The target is a RelE/StbE replicon stabilization toxin from Euryarchaeota.

Target sequence: MSYEVYMLPKAKKKLDKFPDSHRIKQKLEELENFPNVRNVVRISENIYRMRIGDYRALFKVYEETSVIVVVNVDVRGRIYKGL

Starting nanobody, numbered sequentially along the chain: QVQLQESGGGLVQAGGSLRLSCAASGTDLNRNLVGWYRQAPGKERELVASIFLIDLIEYADSVKGRFTISRDNAKNTVYLQMNSLKPEDTAVYYCAVQTLPGVGSDDDTEYWGQGTQVTVSS

All structures and outcomes here are computed predictions, not experimental measurements.

The binder's L56, in CDR2, packs against target K60 and V69. Would an L56->R mutant be predicted to bind more weakly than the starting design, or more strongly? More weakly. The model cannot place this mutant with confidence. Arginine probably suits the site poorly, bringing a positive charge to a lysine and a nonpolar valine.

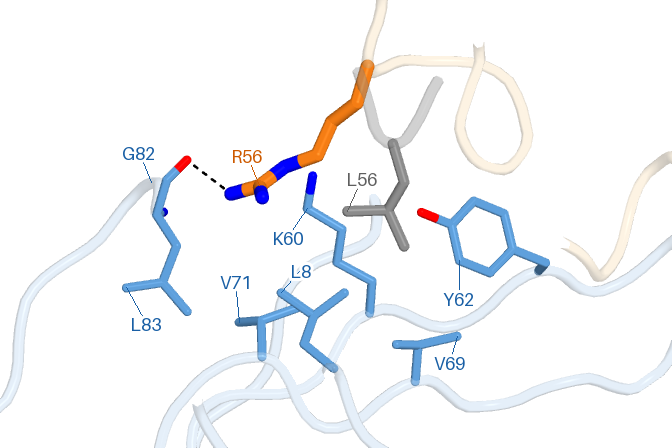
L56->R near target K60 and V69, with the old side chain gray, the new one orange and target residues blue. Throughout, dashed lines are the polar contacts of just the one model drawn; the text goes by what most predictions agree on, which may be fewer bonds.

Nearby, binder L53 rests on target Y62 and V67. How does L53->M alter predicted recognition? It improves, and this mutant becomes the running best. Methionine keeps both partners, while binder L56 now also reaches target V71. A flexible, unbranched side chain may let CDR2 settle more closely onto these strands.

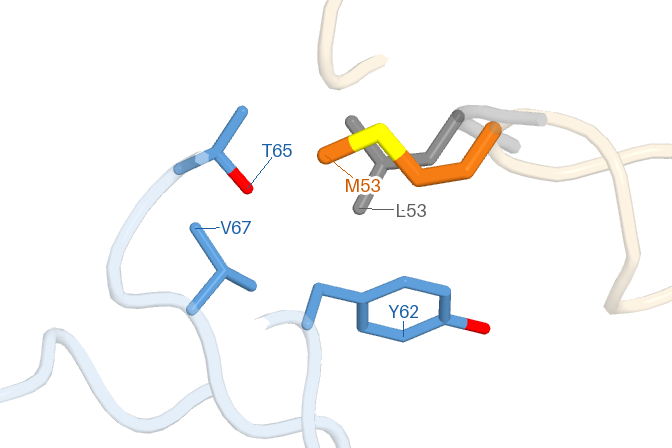
L53->M beside target Y62, T65 and V67.

In CDR3, binder L100 packs on target Y6, P9 and V69. P101 makes a backbone hydrogen bond with target M7 and leans on K12, to which the backbone of binder S105 also bonds. With L100->W, P101->I and S105->R together, would predicted binding strengthen? No, it would weaken. Of those partners, W100 keeps only Y6, I101 only M7, and R105 none. New contacts elsewhere evidently fail to compensate, though we cannot blame any single replacement.

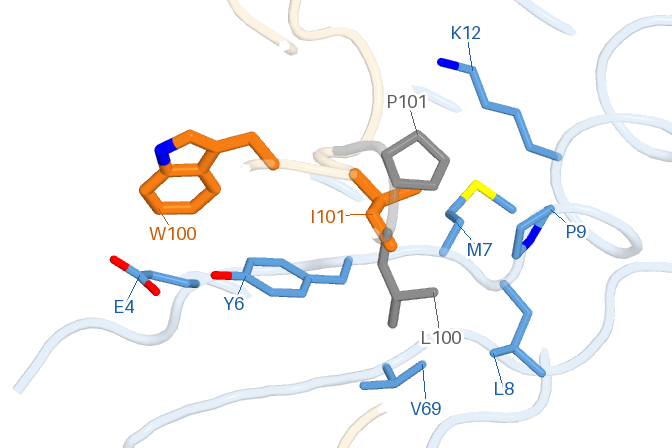
L100->W and P101->I near target Y6, M7, P9 and K12.

Binder V103 sits between target V5 and M7 on a strand and K25, L28 and E29 on a helix. Suppose a colleague expects V103->Y to bind more poorly than the running best. Do the predictions agree? Yes, and by a wide margin. No reliable bound arrangement emerges, suggesting that a space suited to valine cannot take an aromatic ring.

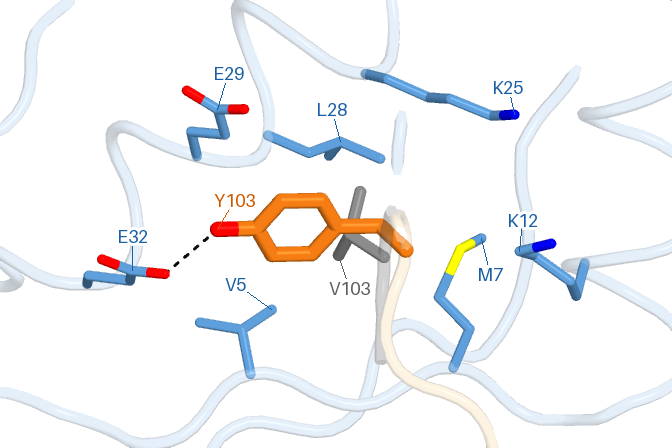
V103->Y among target V5, M7, K25, L28 and E29.

Return to binder S105 and its backbone hydrogen bond to target K12. Would S105->G be expected to bind more weakly or more strongly? Probably neither, so the running best stands. Glycine only grazes K12, binder D106 loses its salt bridge to K12 along with its unfavorable closeness to target D16, and binder M53 leaves target V67. The serine side chain seems to contribute little.

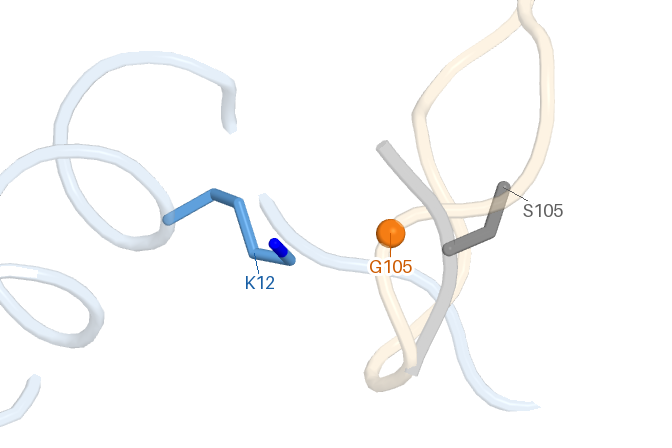
S105->G beside target K12.

In CDR1, binder L33 packs against target P9. What does L33->F do to predicted recognition? It worsens. The mutant's placement is too uncertain for us to read its contacts, but the rigid ring may fit against P9 less comfortably than leucine does.

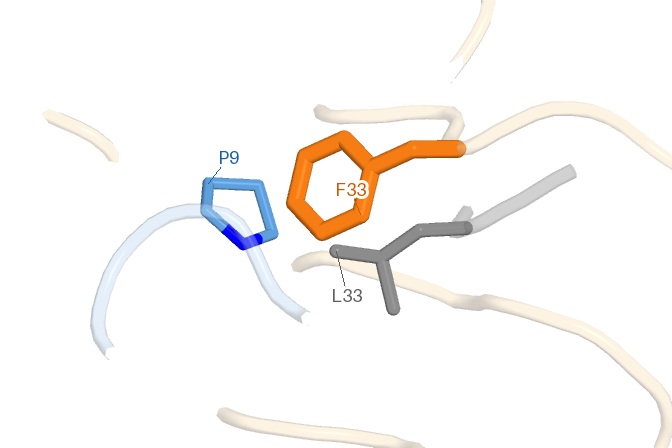
L33->F beside target P9.

Binder G104, in CDR3, only brushes target E29. If the binder carried G104->R, would its modelled binding get stronger? Yes, and we carry this replacement forward. Arginine lies against E29 and forms a salt bridge with it. The backbone of binder V103 gains a hydrogen bond to target K12, although binder M53 loses target V67. The likely benefit is that a side chain now engages an acidic helix residue that glycine could hardly reach.

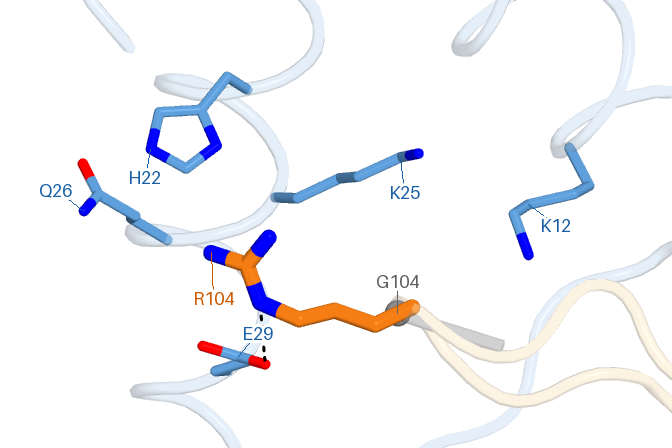
G104->R near target K25, Q26 and E29.

Binder T99 and D107 have no lasting target contact, while L100 touches target Y6, P9 and V69. Is a colleague right to expect poorer binding from T99->N, L100->P and D107->S together? No, predicted binding is far stronger, and all three enter the running best. N99 and S107 still have no steady partner, and P100 keeps only Y6. Binder F52 gains target Y6 and M53 gains V67 and V69, while V103 loses its bond to K12. Proline may hold CDR3 in a shape that lets CDR2 pack better, but this mutant cannot separate the three effects.

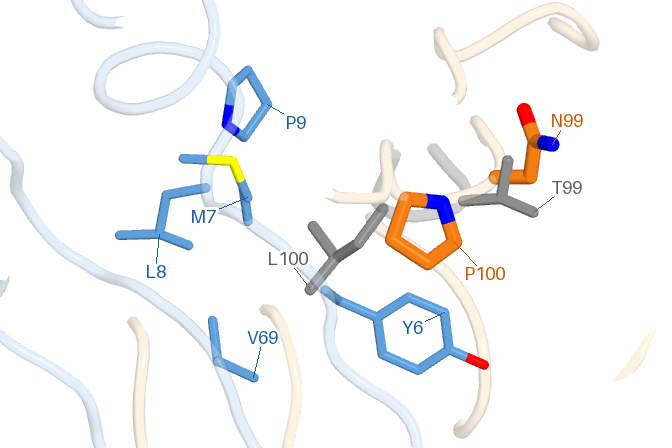
T99->N and L100->P near target Y6, P9 and V69.

Binder V103 now packs on target V5, K25, L28 and E29. Would V103->D be predicted to bind more weakly or more strongly? Far more weakly, and the model finds no convincing way to dock it. Aspartate is close to valine in size, so the likely trouble is burying a negative charge among nonpolar groups and next to E29.

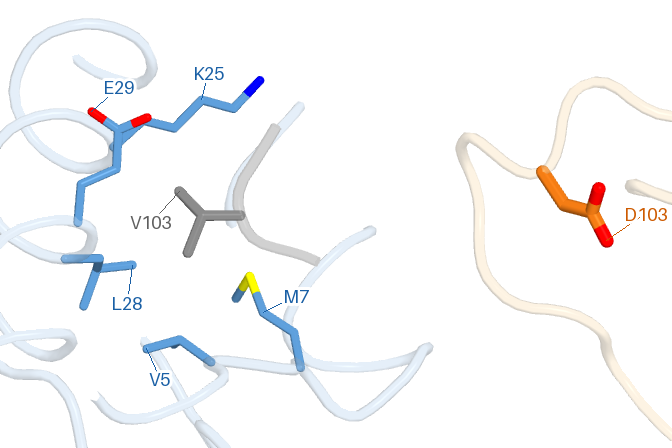
V103->D laid onto the running best's pose, among target V5, K25, L28 and E29.

Binder L33 touches target P9, P101 bonds to the backbone of target M7 and packs on P9 and K12, and D106 pairs with K12 near target D16. How do L33->Y, P101->K and D106->P together alter predicted recognition? It worsens. Y33 keeps P9, but K101 trades the proline's contacts for packing on target Y6 and a salt bridge with E4, and P106 scarcely reaches K12. Binder V103 also leaves target V5. Despite several new contacts, CDR3 may be seated less well, and any of the three replacements could contribute.

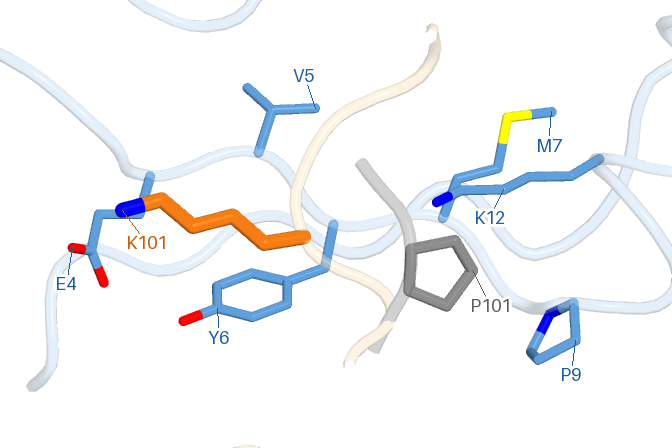
P101->K near target E4, Y6, M7, P9 and K12.

Binder S105 still bonds to target K12 through its backbone. With S105->Y, would predicted binding get stronger? No, it would stay about the same, and we keep serine. Tyrosine preserves the hydrogen bond, though binder V103 loses target V5. Since glycine and tyrosine are both tolerated, side-chain size appears to matter little here.

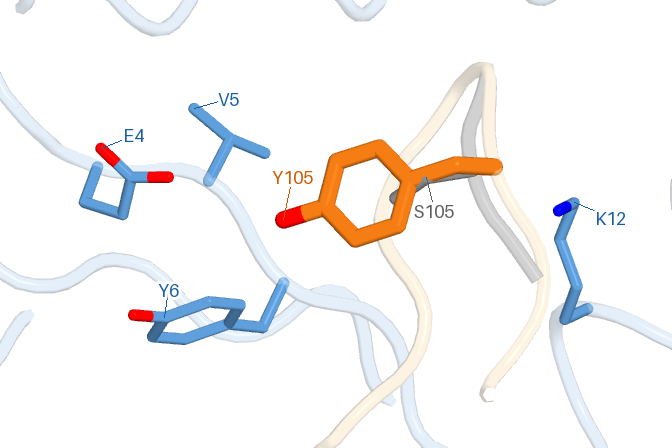
S105->Y near target Y6 and K12.

Binder G102 also makes a backbone hydrogen bond to target K12. Would you side with a colleague who expects G102->E to bind more poorly? The predictions do, and the drop is large. Glutamate packs on target Y6 and the K12 bond disappears. Binder V103 gains a backbone bond with target V5 and packing on M7, while binder D55 stops packing on target Y62. The loop seems to rearrange, perhaps because its original shape needs glycine's small size or backbone freedom.

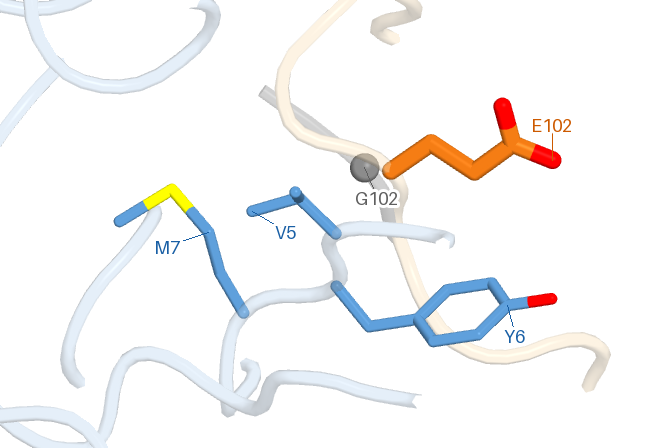
G102->E beside target V5, Y6 and M7.

Back in CDR2, binder L56 now touches target L8, K60, V69 and V71. Would L56->I be expected to bind more weakly or more strongly? Far more weakly. Isoleucine keeps the other partners but loses V71. That modest change hardly explains so large a drop, though branching next to the backbone may spoil a close fit. Being hydrophobic is apparently not enough here.

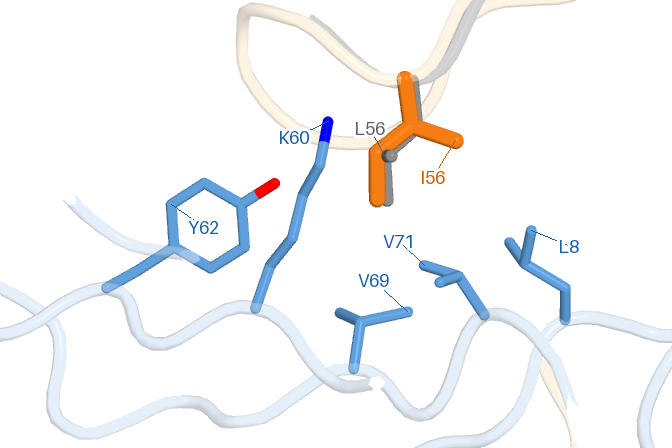
L56->I among target L8, K60, V69 and V71.

Binder E58 forms a salt bridge with target K10, Q98 has no steady partner, and R104 packs and pairs with target E29. How do E58->K, Q98->S and R104->V together change predicted recognition? It is essentially unchanged, so the running best stays. Both salt bridges vanish, K58 and S98 hold no lasting contact, and V104 bonds to target K12 through its backbone. Exposed salt bridges may be worth little, or the replacements may offset one another. Either way, arginine's earlier benefit need not have come from charge alone.

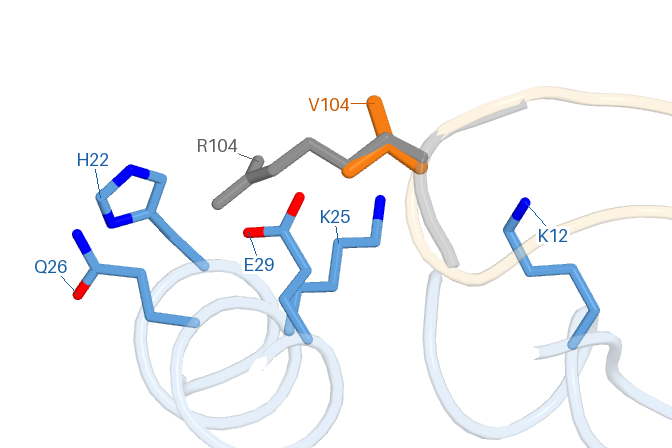
R104->V near target K12, K25 and E29.

Binder P100 packs on target Y6. If the binder carried P100->A, would its computed binding strengthen? No, it would weaken greatly. Alanine still touches Y6, while binder M53 loses target V69 and F52 gains L8. With proline now tested alone, we can infer that its ring matters, probably by restraining the CDR3 backbone, since the contacts change so little.

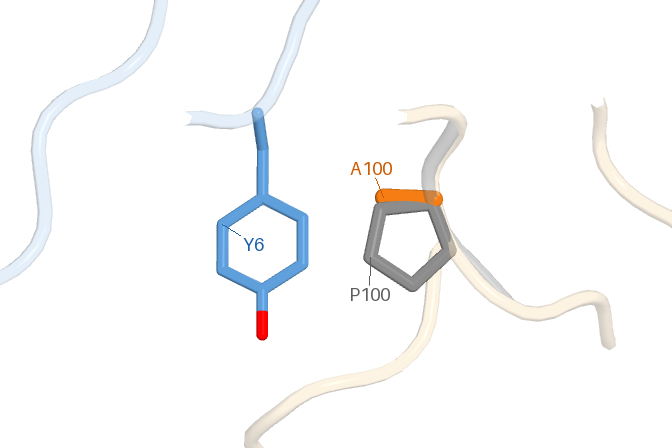
P100->A beside target Y6.

Binder D55 forms a salt bridge with target K60, and both hydrogen-bonds to and packs on target Y62. Binder L33 touches target P9, and D106 pairs with target K12. Is it true, as a colleague might think, that L33->Y, D55->N and D106->E together bind more poorly? Yes, predicted binding is far weaker. Y33 stays on P9, but neither N55 nor E106 holds a steady contact, and binder M53 loses target V69. The charge at 55 and the shorter reach at 106 may both matter, though their effects cannot be separated from each other or from the tyrosine's.

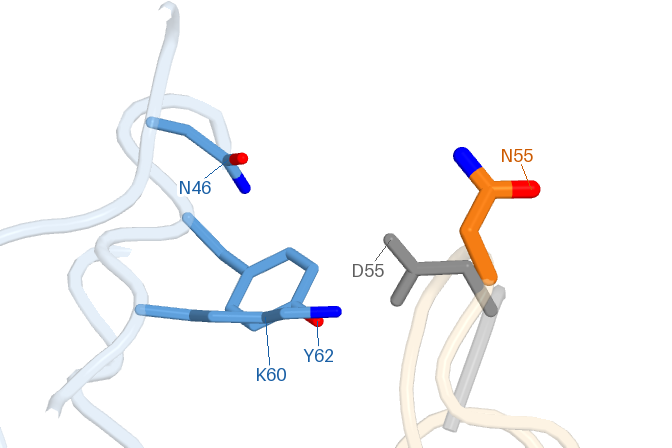
D55->N near target N46, K60 and Y62.

Consider binder V103 again, packed on target V5, K25, L28 and E29. Would V103->R be predicted to bind more weakly or more strongly? Far more weakly. Arginine keeps only E29, binder R104 loses its own hold on that residue, and binder G102 loses its bond to target K12. Taken with tyrosine and aspartate, this suggests a site that needs a side chain both compact and nonpolar.

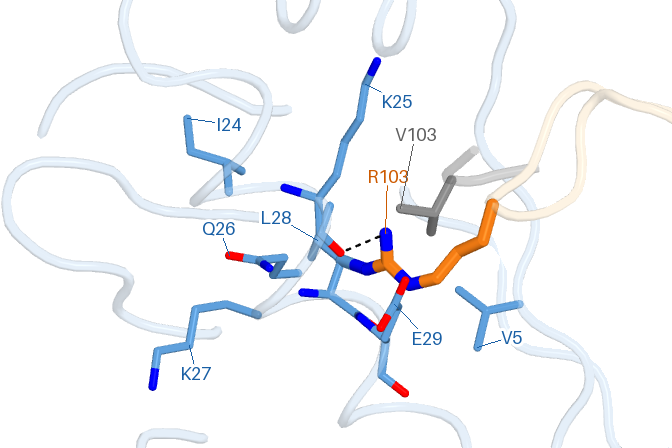
V103->R near target V5, K25, L28 and E29.

Binder L33 still rests on target P9, but CDR3 has changed since phenylalanine was tried here. How does L33->F alter predicted recognition now? It worsens again. This time the ring is seen packing on P9, so the contacts do not explain the loss. Leucine may simply have the better shape.

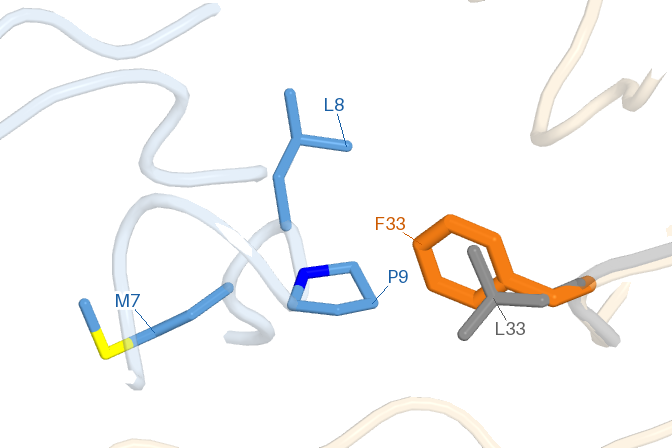
L33->F near target M7, L8 and P9.

The best design overall carries L53->M, T99->N, L100->P, G104->R and D107->S. It is predicted to bind far better than the starting nanobody, and its interface is modelled with confidence.

Final sequence: QVQLQESGGGLVQAGGSLRLSCAASGTDLNRNLVGWYRQAPGKERELVASIFMIDLIEYADSVKGRFTISRDNAKNTVYLQMNSLKPEDTAVYYCAVQNPPGVRSDSDTEYWGQGTQVTVSS

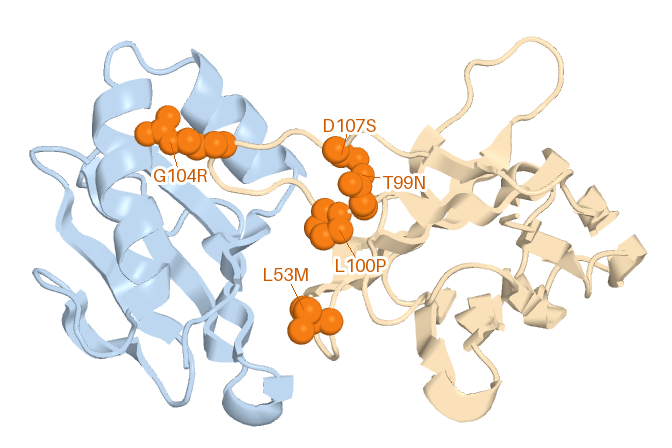
The final complex, with the target pale blue, the binder pale orange and side chains that differ from the start as orange spheres.

So what does this target want from a binder? The predictions favor nonpolar CDR2 side chains against its strands: F52 on target Y6 and V69, methionine at 53 on Y62, V67 and V69, and specifically leucine at 56, reaching V71. Binder D55 beside target K60 and Y62 looks worth keeping, although it was never changed alone. In CDR1, leucine at 33 is preferred against target P9.

In CDR3, the predictions favor proline at 100 against target Y6, glycine at 102 bonding to K12, and a compact valine at 103 between the target's strand and helix. Binder P101, bonded to the backbone of target M7, and D106, paired with K12, are sensible to retain, on evidence from combined mutants only. Arginine beats glycine at 104, though its salt bridge may be dispensable, as may that of binder E58. Position 105 is tolerant.

They disfavor bulk or charge at 103, arginine or isoleucine at 56, an aromatic ring at 33, and giving up P100 or G102. Close nonpolar fit and loop shape appear to count for more than added charge pairs.